Designing a nanobody against a bacterial acylphosphatase

The target is a bacterial acylphosphatase, a small enzyme that hydrolyzes acyl phosphates.

Target sequence: MATHLHITGIVQGVGYRASFDAEARRLNLSGWVRNRRDGSVEALVDGPAEAIENIIAWSRRGPSLARVTDVHVSVVDSPPPHPGRFEVLPTA

Starting nanobody sequence: QWQLVESGGGLVQAGGSLRLSCTASGFTFPIFMMGWYRQTAGNEREWVAFIFSRGLKVYADSVEGRFTISRDNAKNTVYLQMNSLKPEDTAVYYCAAREYSRGPQSSPLYWGQGTPVTVSS

Structure prediction before any mutation:
Amino acid sequence: MATHLHITGIVQGVGYRASFDAEARRLNLSGWVRNRRDGSVEALVDGPAEAIENIIAWSRRGPSLARVTDVHVSVVDSPPPHPGRFEVLPTA
Amino acid sequence: QWQLVESGGGLVQAGGSLRLSCTASGFTFPIFMMGWYRQTAGNEREWVAFIFSRGLKVYADSVEGRFTISRDNAKNTVYLQMNSLKPEDTAVYYCAAREYSRGPQSSPLYWGQGTPVTVSS
Repeated sequence: MATHLHITGIVQGVGYRASFDAEARRLNLSGWVRNRRDGSVEALVDGPAEAIENIIAWSRRGPSLARVTDVHVSVVDSPPPHPGRFEVLPTA
Repeated sequence: QWQLVESGGGLVQAGGSLRLSCTASGFTFPIFMMGWYRQTAGNEREWVAFIFSRGLKVYADSVEGRFTISRDNAKNTVYLQMNSLKPEDTAVYYCAAREYSRGPQSSPLYWGQGTPVTVSS
């Protein structure tokens, strides 16, 4: 199982995806982050318990230029495909 | 040696309420995440709600606004208050838990035996 985030607001073109990637790596999370064509950011995370809670809290703030209006959190059955790796995926 | 002990299932009329509870015991490490899945006959289990050890709550879209999850960390007990029940909520409800893990991989998801809930129209 893994945790899925759908992040909306002014979250593209403001360094959000890169900052998310940096924070996820700092927290030893596995998973990925990507931009979506609709202007949102999408992420999948798994790892240490406190790290998951911390990245969710961080995601609601983001970097200083971002304006996050919502972070929708859900659970998915499959873990990230590469345990121990965090990746930036192509825009979908 | 570990156990997840569920209670609170039963038969209720549509629009009614039930409260499920689950107590975790005998685990080696603290439980960082507890919650509920449900399963209807012939379908895969579906996620309902989880609560993390620091109180963060997450809900499936189908139950958000109707169900409330809460946790008593001192007792390792999680509660699911189910309000405004619909016939579609009829399922076996499974308690689920994860132990604290230090590595980049989460611990396995542990399961209770299930408690049946029937919502009649």

The site spans a target helix bearing acidic E50 and E53 alongside nonpolar A49, I52 and I56, a strand from H72 to V75, and nearby M1 and D46. The binder initially meets the helix mainly through CDR2, the strand mainly through its framework, and D46 through CDR3. Numbering runs sequentially along each chain and follows no antibody scheme.

All structures and binding effects here are computed rather than measured. Each design edits the parent sequence, meaning the best one so far.

1. L56H places histidine in CDR2, where leucine rests against target E53 and I56. Judged against the parent sequence, it confers diminished predicted binding. Histidine keeps only the contact with target I56, although binder S53 gains a hydrogen bond to target E53. A polar ring probably fits this patch less well than an aliphatic chain.

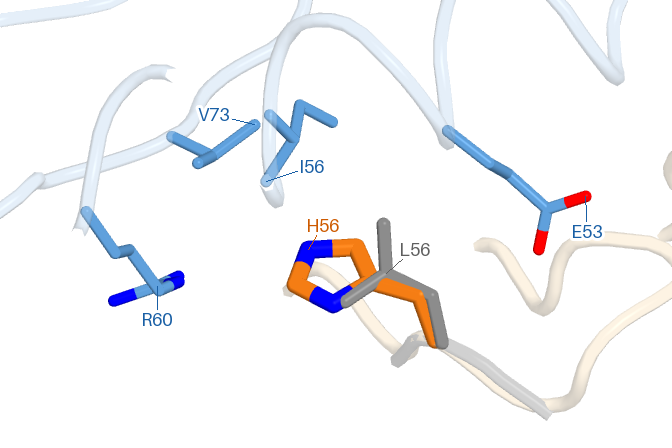
L56H is shown with the old side chain gray, the new one orange, and target E53, I56, R60 and V73 blue. Throughout, dashed lines are the polar contacts of just the one model drawn; the text counts only contacts that most of the models share.

2. L56I replaces the same leucine, lying on target E53 and I56, with its isomer. All told, the variant is predicted to bind more strongly and becomes the parent sequence. Isoleucine keeps both contacts, binder F32 reaches target I52 and E53, and binder Y37 hydrogen-bonds to target D77. Branching nearer the backbone may seat the loop better.

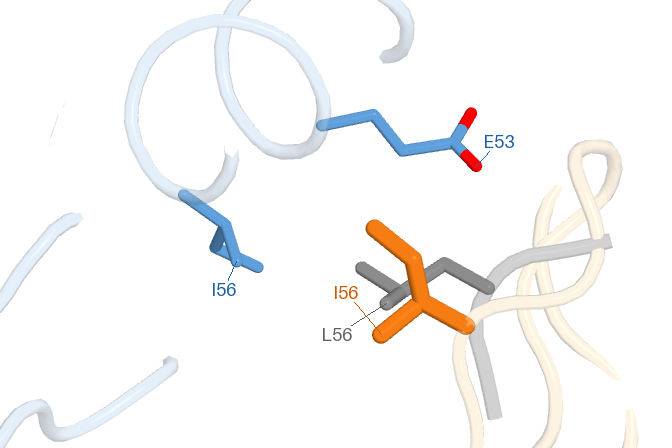
L56I is shown beside target E53 and I56.

3. R98F replaces a CDR3 arginine that touches target M1, hydrogen-bonds to its backbone and forms a salt bridge with target D46. Computed against the parent sequence, the outcome is negative for binding. Phenylalanine finds no lasting partner, the binder shifts, and its F32 leaves the helix. The ring's inability to replace arginine's polar interactions is a likely cause.

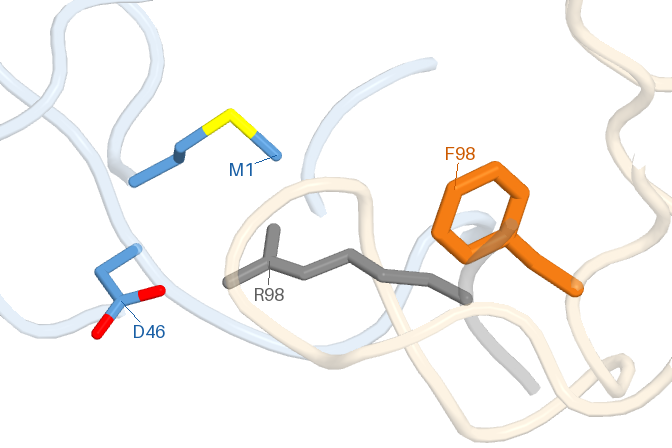
R98F is shown with target M1 and D46.

4. F50M changes a CDR2 phenylalanine lying against target M1 and V75. If it were made, binding would be expected to suffer greatly. Methionine touches only V75, and binder Y37 and W47 lose hydrogen bonds to the target. The broad, rigid ring may bridge the two target residues in a way a flexible chain cannot.

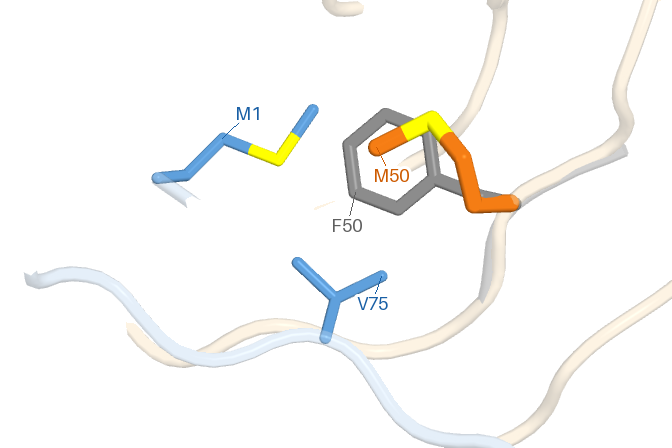
F50M is shown with target M1 and V75.

5. M33D and Y100M alter a CDR1 methionine touching target M1 and a CDR3 tyrosine touching target A49 and E50. Engineered into the parent sequence, the pair sharply loosens predicted binding. No reliable bound arrangement emerges, so new contacts cannot be read. Adding negative charge near an acidic site may be costly, but neither edit is tested alone.

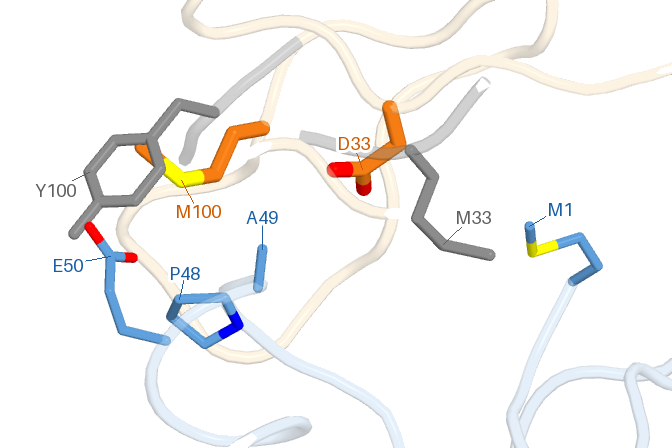
M33D and Y100M are shown with target M1, P48, A49 and E50.

6. F52Y adds a hydroxyl to a CDR2 ring on target I52 and E53, while R98S removes the arginine engaging target M1 and D46. Relative to the parent sequence, they confer greatly diminished modelled binding. The binder moves, its tyrosine meets target A49 and E53, and its serine makes no stable contact. Either edit could be responsible.

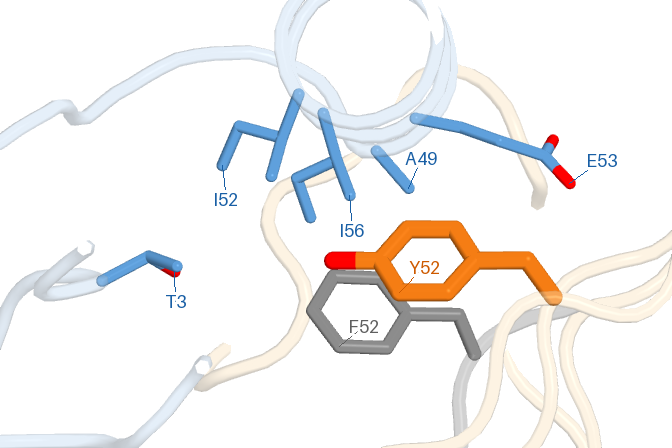
F52Y is shown among target A49, I52, E53 and I56.

7. S53R and V58I change two CDR2 residues, a serine hydrogen-bonded to target E53 and a valine resting on target V73. Overall, the variant is predicted to bind more strongly, and both edits enter the parent sequence. Arginine only grazes E53, while isoleucine stays on V73. Binder M33 and F52 reach target A49, and binder G55 gains a backbone hydrogen bond to target E53, although the contacts gained in design 2 disappear. Positive charge near the acidic helix, fuller packing on the strand, or both may help.

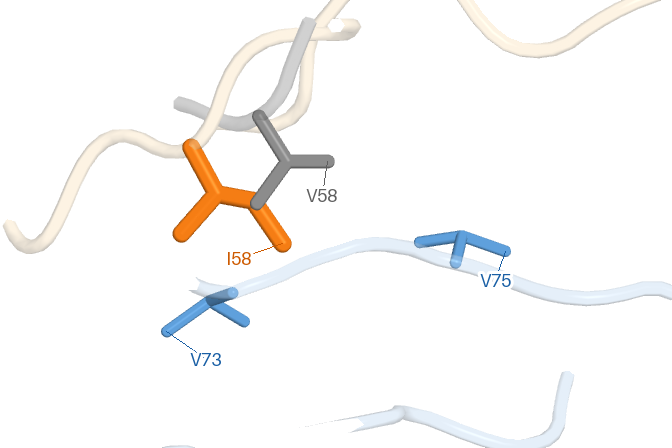
V58I is shown beside target V73 and V75.

8. R98V shortens the CDR3 arginine, which now only brushes target M1. The computed outcome against the parent sequence is strongly negative for binding. Valine holds no target residue, and the binder repositions, making new contacts farther along CDR3. Arginine's faint contact does not explain so large a loss; its charge or its support of the loop may matter.

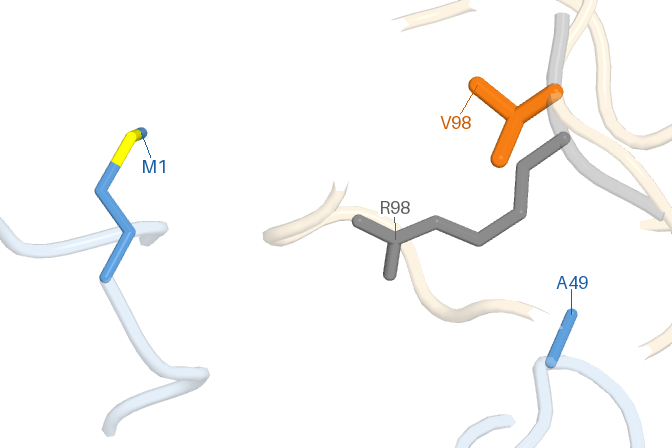
R98V is shown with target M1 and A49.

9. I56R replaces the CDR2 isoleucine that covers target E53, I56 and A57 and hydrogen-bonds through its backbone to E53. Were this edit made, predicted binding would be severely compromised. The binder can no longer be placed with confidence. Together with the histidine result, this suggests that the position needs compact nonpolar packing despite the acid nearby.

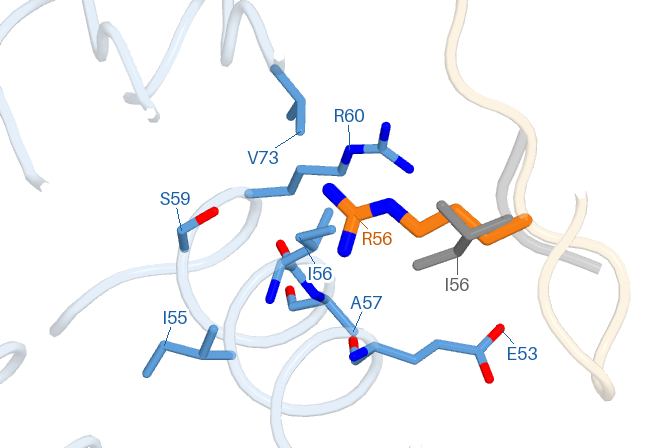
I56R is shown laid onto the parent sequence's pose, near target E53, I56, A57 and R60.

10. F52I removes a CDR2 ring nestled among target A49, I52, E53 and I56. Built into the parent sequence, it greatly loosens modelled binding. Of those partners only E53 remains, and binder G55 and I56 lose their backbone hydrogen bonds to it. Isoleucine seems too small to cover this face of the helix.

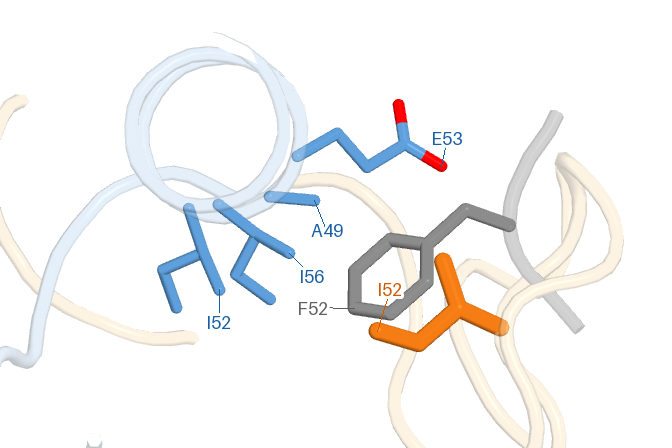
F52I is shown among target A49, I52, E53 and I56.

11. Y100F takes the hydroxyl from a CDR3 tyrosine that touches target A49, E50 and E53, hydrogen-bonds to E53 and shares a backbone hydrogen bond with E50. Compared with the parent sequence, it confers weaker predicted binding. Phenylalanine retains only packing on E50, though binder R53 and R54 gain salt bridges to that residue. A polar tip probably suits these acidic surroundings.

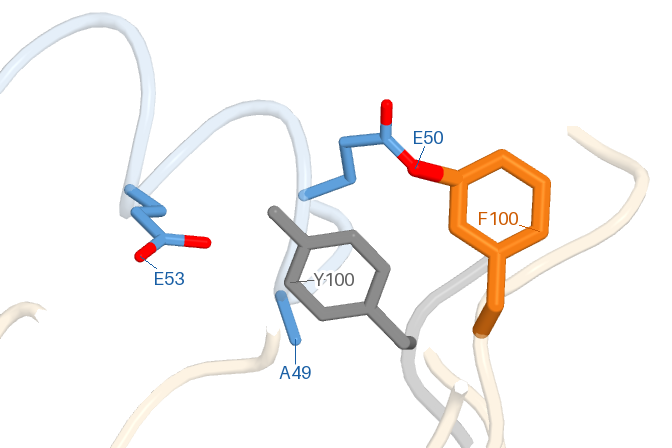
Y100F is shown with target A49, E50 and E53.

12. G103Y puts a large ring on a CDR3 glycine that scarcely reaches target P48. On balance, the variant is predicted to bind about as well as the parent sequence, which is retained. Tyrosine does settle against P48, but the contact may be too peripheral to matter.

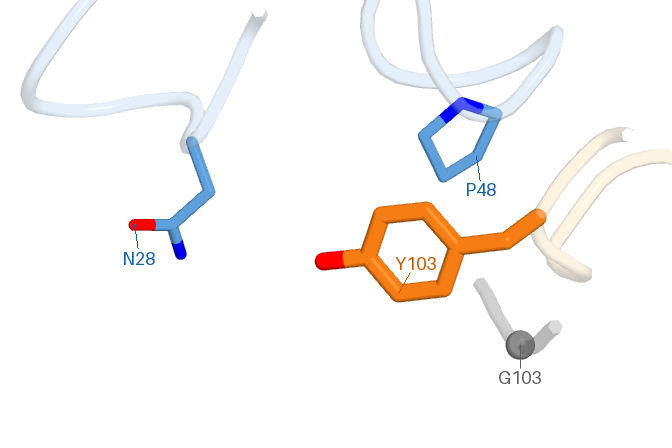
G103Y is shown near target N28 and P48, with the old binder laid onto the new pose.

13. R54D and I56L both fall in CDR2. The arginine touches target E53 and hydrogen-bonds to target N54, the isoleucine covers target E53, I56 and A57, and both backbones bond to E53. Computed against the parent sequence, the result is heavily negative for binding. No dependable pose is found. Repulsion between aspartate and the acidic helix is plausible, but the leucine may contribute too.

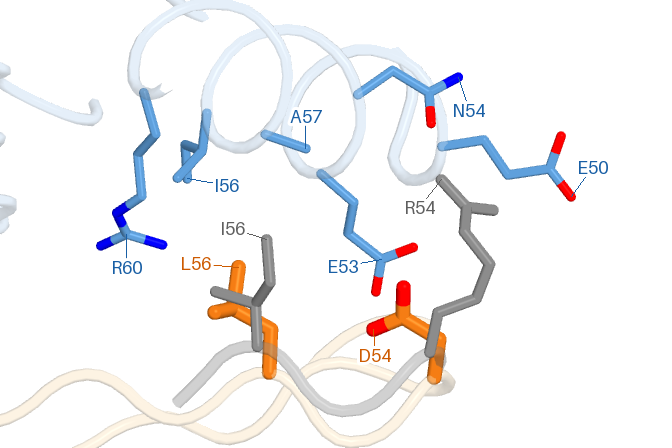
R54D and I56L are shown with target E50, E53, N54, I56 and A57.

14. I56L and I58M replace two CDR2 isoleucines, the first on target E53, I56 and A57, the second on target V73. If both were made, binding would be expected to fall steeply. Leucine loses target A57, while methionine adds target S74. Binder F52 also leaves target I56, and binder G55 loses its hydrogen bond. Side chains branched near the backbone may brace this loop, though the two effects cannot be separated.

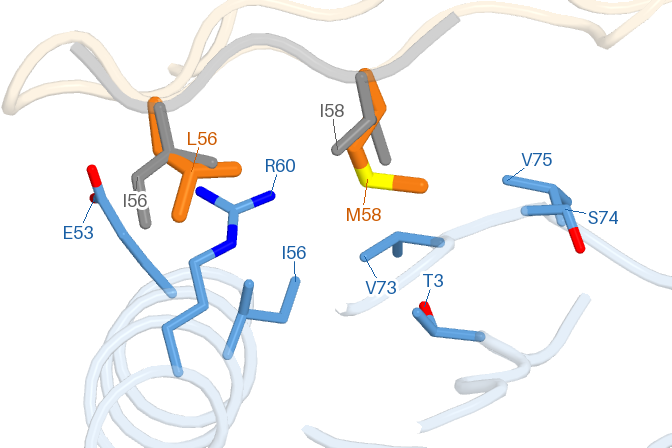
I56L and I58M are shown with target E53, I56, V73 and S74.

15. F32T changes a CDR1 phenylalanine that by now has no consistent target contact. Introduced into the parent sequence, it tightens predicted binding and is kept. Threonine lies against target E50, while binder M33 loses target A49. A small polar residue probably suits this charged edge better than an idle ring.

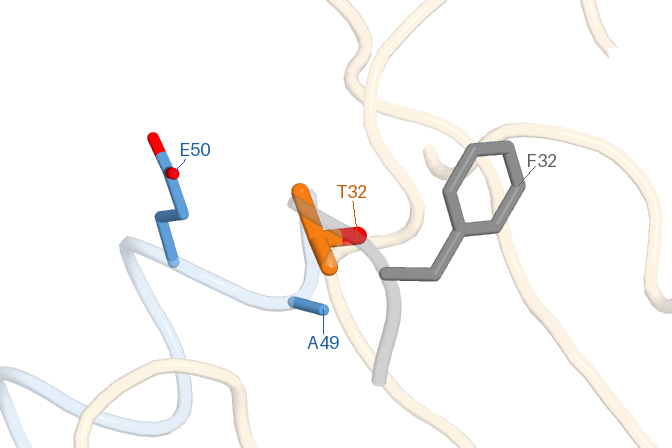
F32T is shown beside target A49 and E50.

16. Y100R replaces the CDR3 tyrosine, which now only skims target E50. Judged against the parent sequence, it confers essentially no change in predicted binding and is not adopted. Arginine rests against E50 without forming a salt bridge. Its polar end may simply serve about as well as tyrosine's.

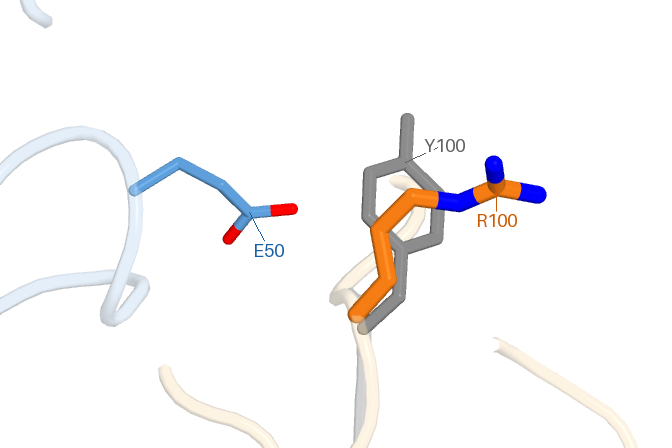
Y100R is shown beside target E50.

The best design carries F32T, S53R, L56I and V58I. It is predicted to bind far better than the starting nanobody, with a confidently modelled interface.

Final sequence: QWQLVESGGGLVQAGGSLRLSCTASGFTFPITMMGWYRQTAGNEREWVAFIFRRGIKIYADSVEGRFTISRDNAKNTVYLQMNSLKPEDTAVYYCAAREYSRGPQSSPLYWGQGTPVTVSS

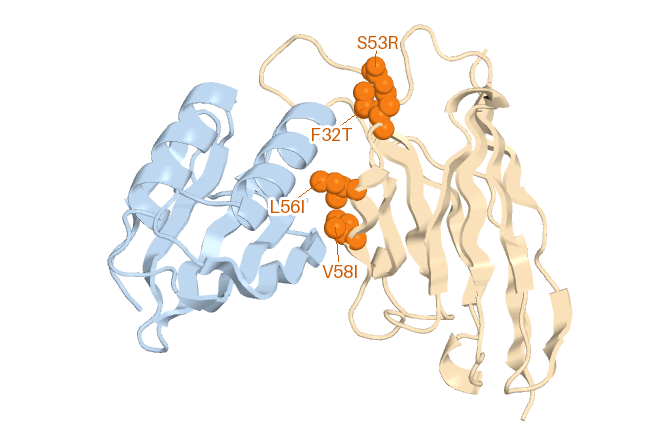
The final complex is shown with the target pale blue, the binder pale orange, and side chains that differ from the start as orange spheres.

The predictions favor a binder whose CDR2 carries the interface. They prefer phenylalanine at binder position 50, across target M1 and V75, and at position 52, against the helix. Isoleucine is the best residue tried at binder position 56, where it packs on the helix while the backbone of positions 54 to 56 bonds to target E53. Binder I58 and framework W47 supply nonpolar cover for the strand.

Around the target's acidic residues, the predictions favor polar or positive side chains. Binder T32 touches target E50, binder R53 ends up salt-bridged to it, and binder R54 and S106 hydrogen-bond to target N54 and D46, respectively. R53 and I58 are supported only as a pair. Arginine is preferred at binder position 98 even without a firm final contact, and either tyrosine or arginine serves at 100.

The changes to avoid are removing the binder's rings at 50 or 52, placing polar or charged residues at 56, and making 98 or 100 purely nonpolar. New acidic residues also look risky, although that evidence comes only from paired edits.